# Shaping a minibinder for GDP-mannose pyrophosphatase

The starting design is a 64-residue minibinder with three helices, and its target is GDP-mannose pyrophosphatase from a Saprospiraceae bacterium.

Target: MSTEEDTNASVIKPWDLVRSESGPDLPLFEVELRHMKNPRNQSLLKAVVLKCADTVNVVALTPAKALILVDQFRFGINEVISELPAGLIDDGEEPLEAAKRELLEETGYVADRWIYAGSSYLNPAYVNNKCHHYLALNAVRISDPKLDSTEDVSVRIINDFTAQGLFEQDVIIDAIGVAALSKIRSHLPPSQ

Starting design: MEELLREIARAVRERGRDFSDEELRVIVRYKLKEYFKENGGDDDEAEAQLEDFFERLKEILRSN

The two are predicted to dock like this:
């Protein structure tokens, strides 16, 4: 009698990597083509993996409990949307350093209390990066945003913030922003 | 350090509004940490200077 009779569900096994090759050279992404062997039936699949740097995003709240967002044009959906301040982590940079830098650069805000709220994968089906989520408290604007020539971002303030209100009003529509709001809720008073 | 204090006062005035004591402490703390990081110090040194800089900043802002 095999051990399989003692379980009622198959355990999914990792596929074996047979070989990999580089895809096209693109901005933002390194493309890897992974030739994978299916453990169930030994068939071969060429899987595409987009490799890019991890990111951060920041739920930044003022002392008056206003939420700081940015509006920007997103090429992927060809629309202007509101998002949490966010960006790529630079080589050799710690996630917290990146979070502080991106908040300051995109909005001109600094904060004196930072709480790490975990991380989320962007899309593990074919992208290997994740986003680190931060709650920043007592945010205060000390400068204008410091945007480079490839950026166009404007600051948007949401007064009377509650996480539930943002979900119900579809103010935040990107999955990573929703994940950040979900993850920081346990670090807020119940009334928020 | 006098130059840092004047830099902080300018940044506060350029925002064109009154800041609460809580907000001023956030600003002072941020600028002090930046200063000590660039000059071979650490966060503990910045924190040790915080209240002195905060009180001196308030005096400067009152005096115009």
């Amino acid at each position: 009698m095999s051990t399989e009779e003692d379980t009622n569900a198959s355990v999914i096994k990792p596929w074996d990597l047979v070989r990999s090759e580089s895809g096209p050279d693109l901005p933002l992404f390194e493309v890897e083509l992974r030739h994978m062997k299916n453990p169930r039936n030994q068939s071969l699949l060429k899987a595409v993996v987009l490799k890019c740097a991890d990111t951060v995003n920041v739920v930044a709240l003022t002392p008056a409990k206003a939420l700081i967002l940015v509006d920007q044009f997103r090429f992927g959906i060809n629309e202007v949307i509101s998002e949490l301040p966010a960006g790529l982590i630079d080589d050799g940079e710690e996630p917290l350093e990146a979070a502080k830098r991106e908040l300051l650069e995109e909005t001109g805000y600094v904060a004196d209390r930072w709480i790490y709220a975990g991380s989320s994968y962007l899309n593990p089906a074919y992208v290997n990066n994740k986003c680190h989520h931060y709650l920043a408290l007592n945010a205060v604007r000390i400068s204008d945003p410091k945007l480079d020539s490839t950026e166009d971002v404007s600051v948007r303030i949401i007064n009377d913030f509650t996480a539930q209100g943002l979900f119900e009003q579809d103010v935040i529509i990107d999955a990573i922003g929703v994940a950040a709001l979900s993850k920081i809720r346990s670090h807020l008073p119940p009334s928020q | 350090m006098e130059e840092l204090l004047r830099e902080i006062a300018r940044a506060v005035r350029e925002r064109g509004r009154d800041f609460s004591d809580e907000e001023l402490r956030v600003i002072v703390r941020y600028k002090l940490k930046e200063y000590f990081k660039e000059n071979g110090g650490d966060d503990d040194e910045a924190e040790a200077q915080l209240e002195d800089f905060f009180e001196r900043l308030k005096e400067i802002l009152r005096s115009n």

Every structure and binding outcome here is a computed prediction, not a measurement.

The binder's second helix lies across the target's Pro63, Val110 to Asp112, Val140 and Ile142. Binder residues Arg29 in this helix and Arg15 in the first form salt bridges with target Asp112 and Asp144, respectively. Each variant is compared with its parent, the best design so far, and mutations always refer to the binder.

## Along the second helix

What does Val26Ala do in the middle of this helix?

Prediction: The mutation is severely damaging. Valine packs against target Ala111, Asp112 and Val140, whereas the alanine variant has no reliable placement. A lone methyl group probably leaves this space underfilled.

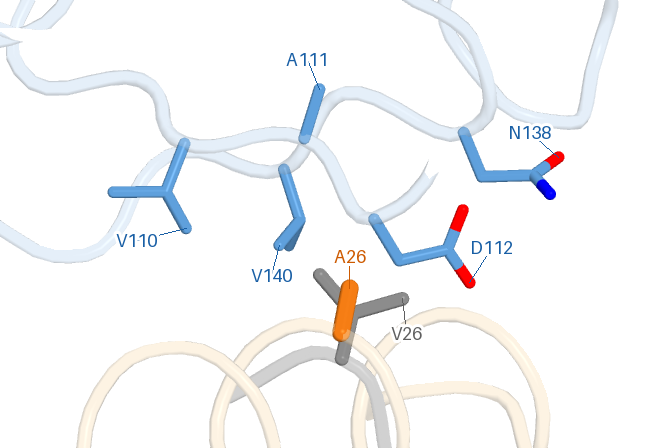
Val26Ala near target Ala111, Asp112 and Val140, with the old side chain gray, the new one orange and target residues blue. The close-ups each come from a single predicted structure, whose polar contacts are dashed; a bond that most other predictions lack is treated as absent in the text.

How does Val26Lys fare at the same position?

Prediction: The effect is strongly negative, and the binder's position becomes uncertain. Lysine could in principle pair with target Asp112, but its length and charge seem ill suited to the space valine fills.

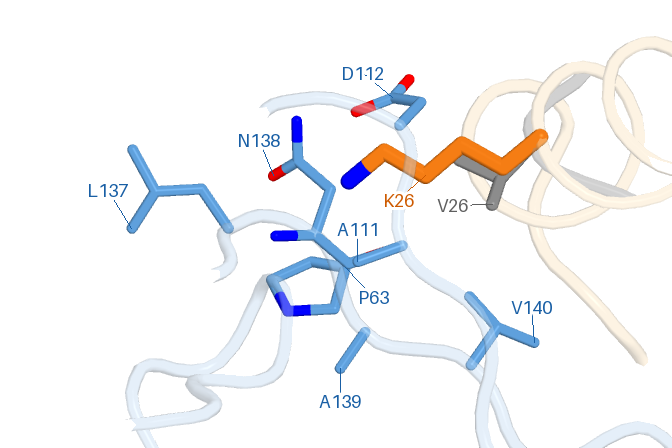
Val26Lys, overlaid on the parent's pose, near target Ala111, Asp112 and Val140.

What follows from Glu23Asp, one turn earlier?

Prediction: The mutation is damaging. Glutamate rests against target Val140, while aspartate yields no dependable complex. Both are acidic, so glutamate's extra methylene may supply useful reach and packing.

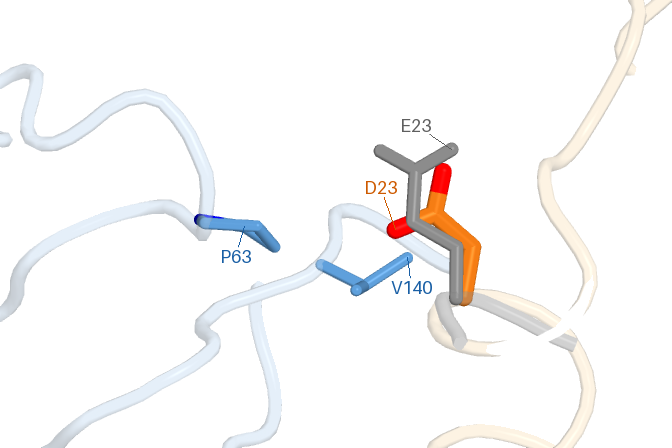
Glu23Asp near target Pro63 and Val140.

What about Lys33Arg, farther along the helix?

Prediction: The change is advantageous, and this variant becomes the parent. Lysine has no consistent partner, but arginine hydrogen-bonds to the backbone of target Asp112, plausibly thanks to its longer reach and extra donors. Binder Arg15 also gains packing against target Arg141.

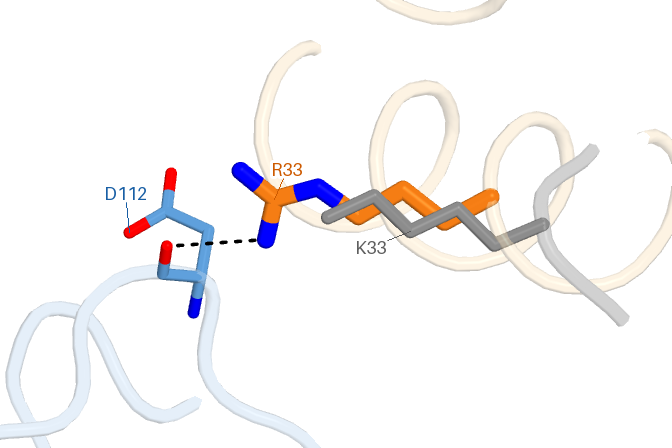
Lys33Arg beside target Asp112.

How does Glu22Phe affect the start of the helix?

Prediction: The effect is positive, and Phe22 is carried forward. Glutamate touches only target Pro63, while phenylalanine reaches Asn138 too. Aromatic rings often pack well against proline, which may explain the gain.

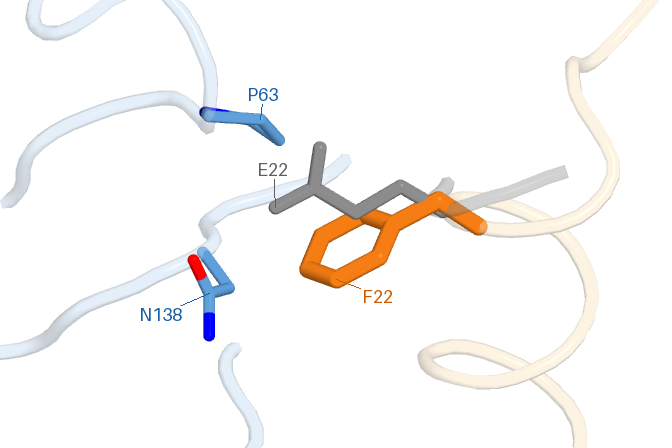
Glu22Phe beside target Pro63 and Asn138.

## Around the target's Val140 to Asp144 loop

What happens with Arg15Tyr in the first helix?

Prediction: The mutation is damaging. Tyrosine keeps the packing against target Arg141, Ile142 and Ser143 and hydrogen-bonds to Arg141, but gives up the salt bridge to Asp144. The lost bridge or a poorer fit of the rigid ring could be responsible.

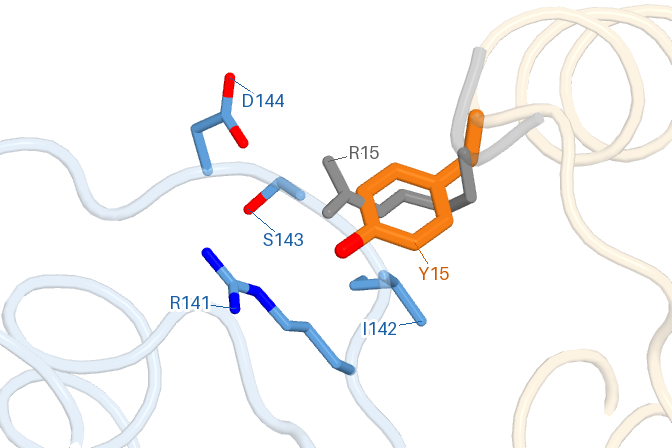
Arg15Tyr beside target Arg141 to Asp144.

How do Arg15Met, Phe19Tyr and Lys31Phe perform together?

Prediction: The combination is advantageous, and all three mutations enter the parent. Met15 retains arginine's packing, shedding both the Asp144 bridge and a like-charge encounter with target Arg141. Tyr19 keeps phenylalanine's contact with target Val140 and adds a hydrogen bond to the Arg141 backbone. Phe31 packs against target Ile142, which lysine only grazes, and binder Lys37 now meets target Glu97. No single mutation can take the credit, but the Asp144 bridge appears dispensable in this setting.

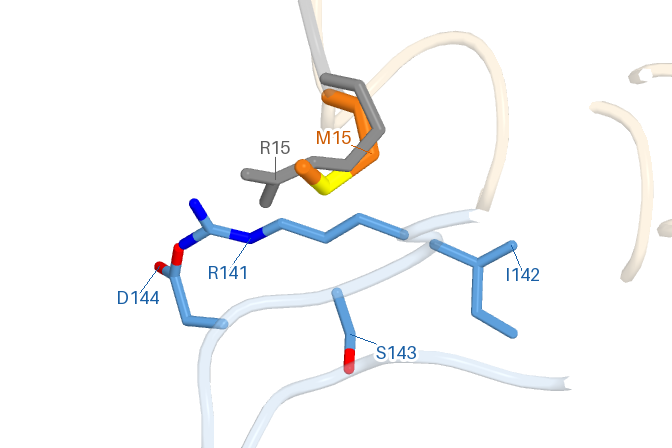
Arg15Met beside target Arg141 to Asp144.

What is the effect of Ser20Thr, in the loop between the first two helices?

Prediction: The mutation is tolerated, with no gain, so the parent stays. Neither residue steadily touches the target, which probably leaves the added methyl group little to influence.

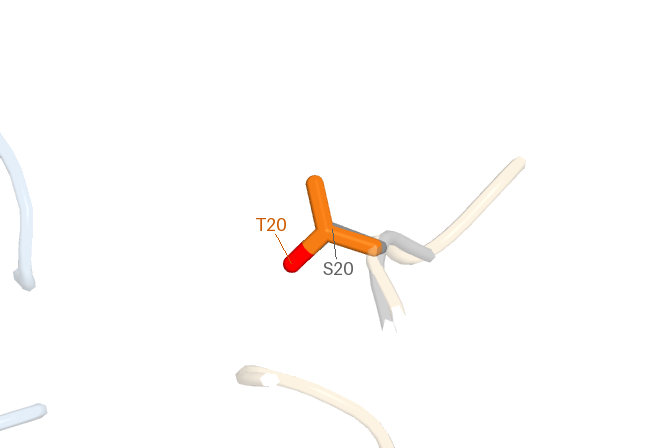
Ser20Thr, with no target residue close enough to draw.

Back in the first helix, what does Met15Gln do?

Prediction: The effect is neutral, and methionine is retained. Glutamine packs against target Ile142 and Ser143 but loses Arg141. Considered alongside the tyrosine result, this suggests that a flexible, unbranched shape matters more here than charge or polarity.

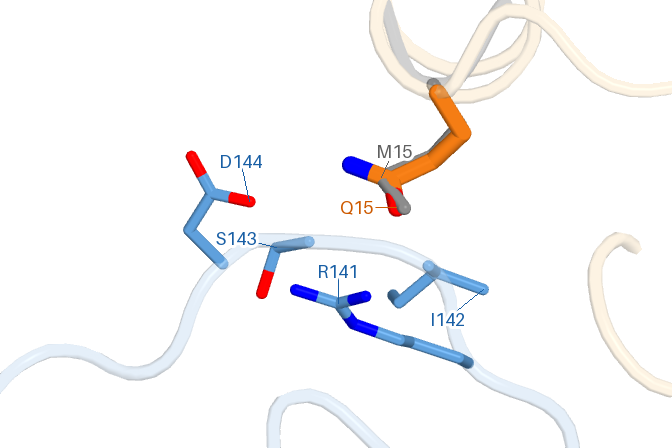
Met15Gln beside target Arg141 to Asp144.

## The central contacts and their surroundings

How does the design respond to Phe53Arg in the third helix?

Prediction: The change is tolerated but not adopted. Neither side chain engages the target. Binder Tyr30 loses its contact with target Ile142, apparently at little cost.

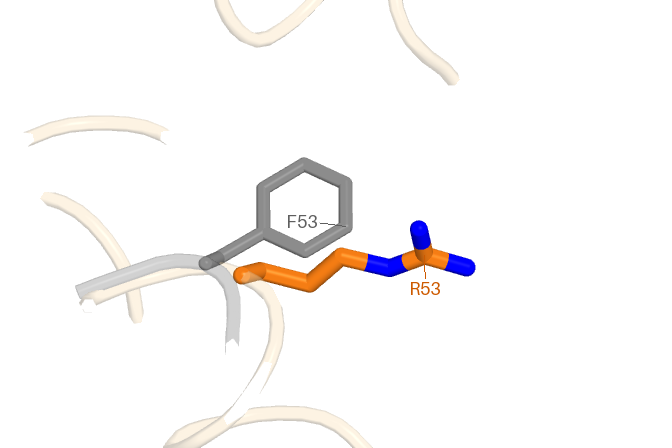
Phe53Arg, with no target residue close enough to draw.

What does Val26Arg bring to the second helix?

Prediction: The mutation is highly damaging. Valine's fit against target Ala111, Asp112 and Val140 gives way to an uncertain binding arrangement. Together, alanine, lysine and arginine suggest a snug site that needs moderate, nonpolar bulk.

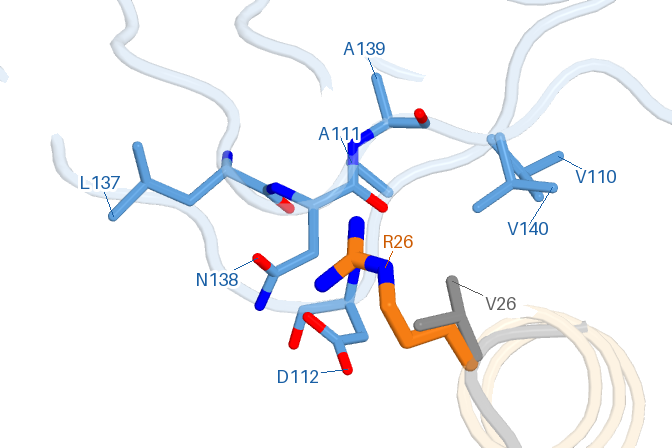
Val26Arg, overlaid on the parent's pose, near target Ala111, Asp112 and Val140.

What comes of combining Glu14Asp, Arg17Lys and Ser63Ala?

Prediction: The effect is neutral, and the parent stands. These positions, in the first helix, the following loop and the third helix, make no stable target contacts before or after. Binder Lys37 loses touch with target Glu97, suggesting that this contact contributes little.

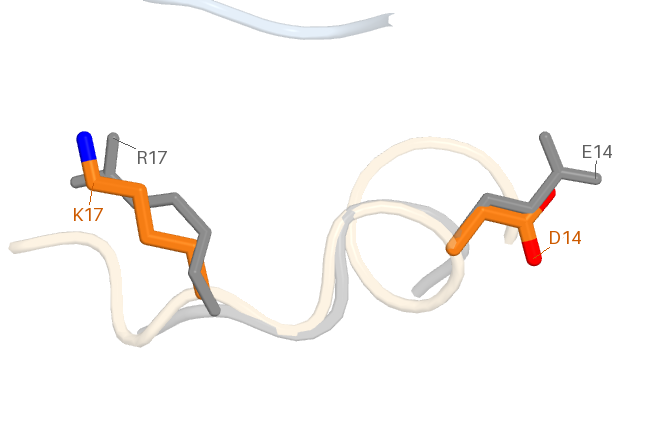
Glu14Asp and Arg17Lys, with no target residue close enough to draw.

How do Phe22Leu, Arg29Met and Tyr30Phe fare together on the second helix?

Prediction: The set is damaging. Leu22 still touches target Pro63 and Asn138, but Met29 loses arginine's packing and salt bridge with Asp112. Phe30 keeps target Val110 while trading Ile142 for Leu104.

Elsewhere, binder Val26 gains target Val110, and binder Arg33 nears the like-charged target Lys100. Binder Phe31 leaves target Ile142, and binder Glu34 and Lys37 both part from target Glu97. The missing salt bridge is a plausible cause, though the three mutations cannot be separated.

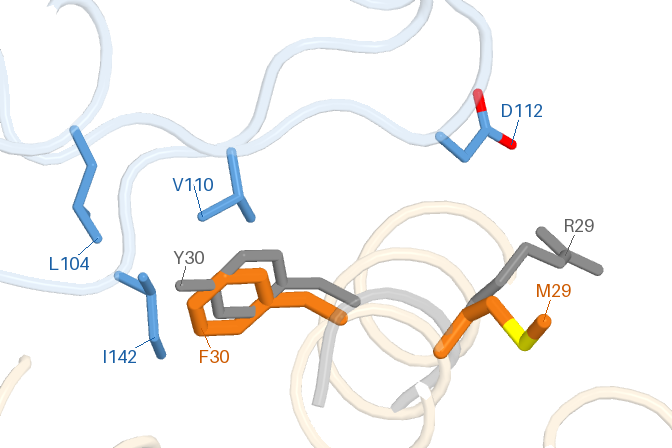
Arg29Met and Tyr30Phe near target Leu104, Val110, Asp112 and Ile142.

What does Phe22Tyr do by adding a hydroxyl?

Prediction: The effect is negative. Tyrosine preserves the packing against target Pro63 and Asn138 and adds a hydrogen bond to Asn138. Binder Lys37 loses target Glu97, but that also happens in a neutral variant, so the contacts do not explain the decline.

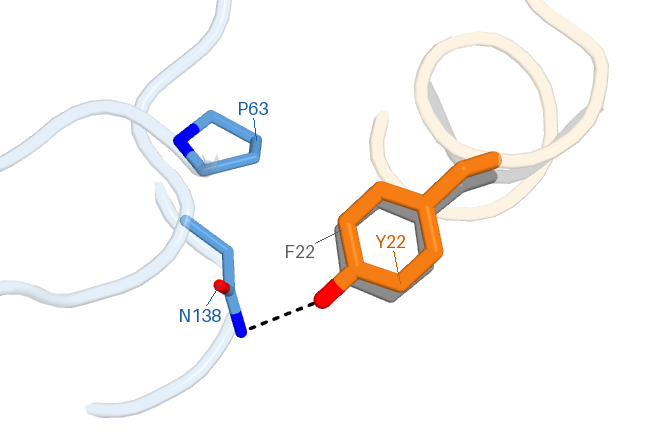
Phe22Tyr beside target Pro63 and Asn138.

What if Ser20Thr and Phe53Arg are joined by Ile60Leu in the third helix?

Prediction: The trio is tolerated without displacing the parent. None of these positions holds a target contact in either design. As with Phe53Arg alone, binder Tyr30 slips off target Ile142 with little consequence.

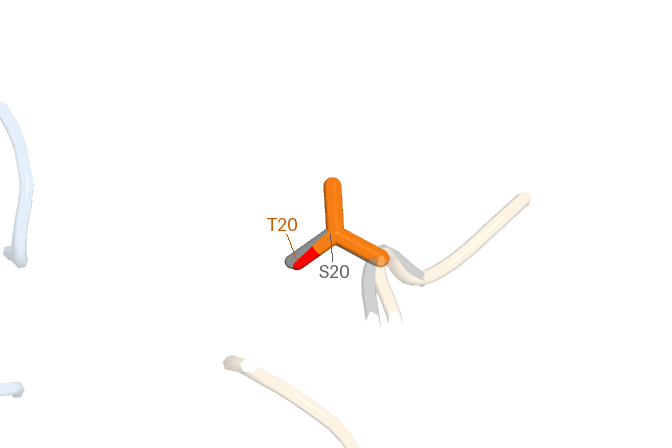
Ser20Thr, with no target residue close enough to draw.

How does Tyr30Gly affect the second helix?

Prediction: The mutation is severely damaging. Tyrosine covers target Val110 and Ile142, while glycine has no lasting contact. Binder Arg33 also loses its hydrogen bond to target Asp112, and binder Glu34 moves away from target Glu97. Removing the ring probably strips away hydrophobic packing, and glycine may loosen the helix too.

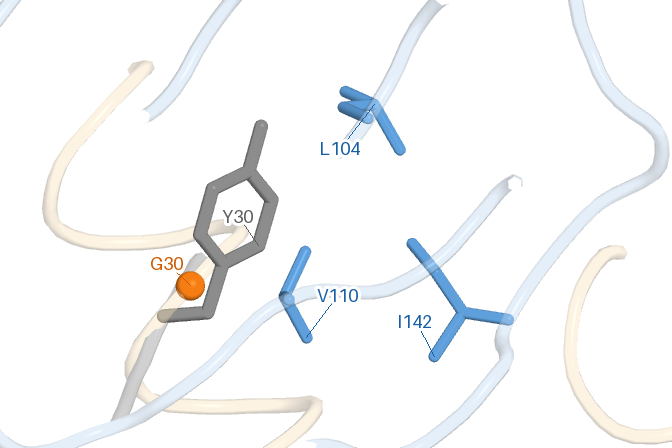
Tyr30Gly near target Leu104, Val110 and Ile142.

What results from Phe22Arg, Glu23Arg and Phe31Met together?

Prediction: The effect is strongly negative. In the parent, these positions pack against target Pro63 and Asn138, Val140, and Ile142, respectively. The variant has no trustworthy pose. Two adjacent arginines may suit this largely nonpolar surface poorly, but the blame cannot be assigned to one mutation.

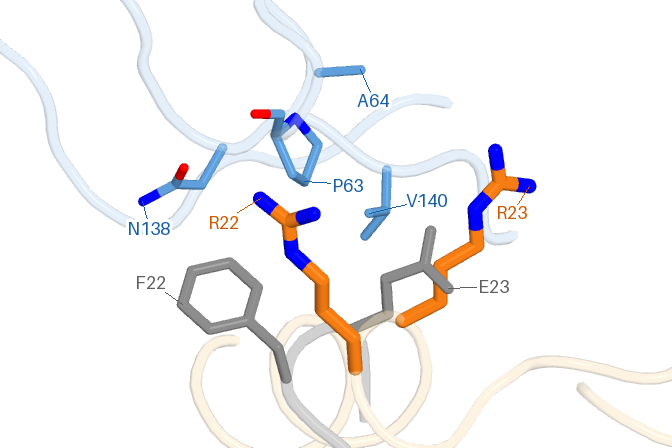
Phe22Arg and Glu23Arg near target Pro63, Asn138 and Val140.

## What the target wants from a binder

The best design carries Arg15Met, Phe19Tyr, Glu22Phe, Lys31Phe and Lys33Arg. It is predicted to bind far better than the start, with a confidently modelled interface.

Final design: MEELLREIARAVREMGRDYSDFELRVIVRYFLREYFKENGGDDDEAEAQLEDFFERLKEILRSN

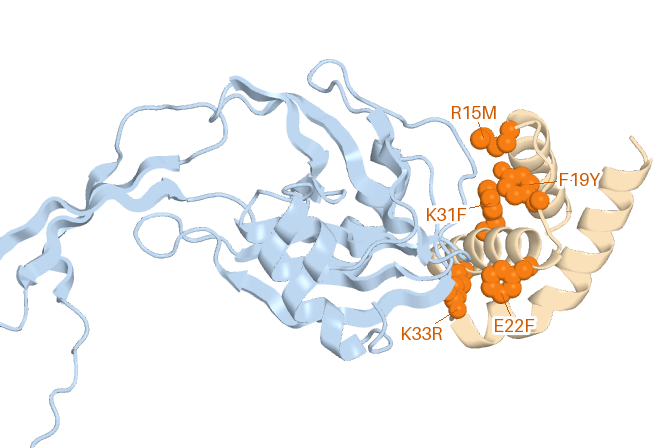
The final complex, with the target pale blue, the binder pale orange and side chains that differ from the start as orange spheres.

The predictions favor a hydrophobic center on the binder's second helix: compact Val26 against target Ala111, Asp112 and Val140, and a large ring at position 30 over target Val110. Binder Ile27 and Phe31 add packing against target Ile142, though neither is tested alone. Phenylalanine is preferred at position 22, against target Pro63 and Asn138, and glutamate at position 23, against target Val140.

Around this center, the favored design has two arginines facing target Asp112, with Arg29 forming a salt bridge and Arg33 bonding to the backbone. Beside the target's Arg141 to Ser143, flexible methionine or glutamine suits binder position 15, and binder Tyr19 supplies another backbone hydrogen bond. Binder Lys37 pairs with target Glu97 in the final model, but seems optional. The mutations tried away from the interface make little difference.

The predictions argue against shrinking or charging position 26, shortening Glu23, removing the side chain at position 30, and placing tyrosine at 15 or 22. Those two tyrosines show that an extra hydrogen bond does not guarantee better predicted binding.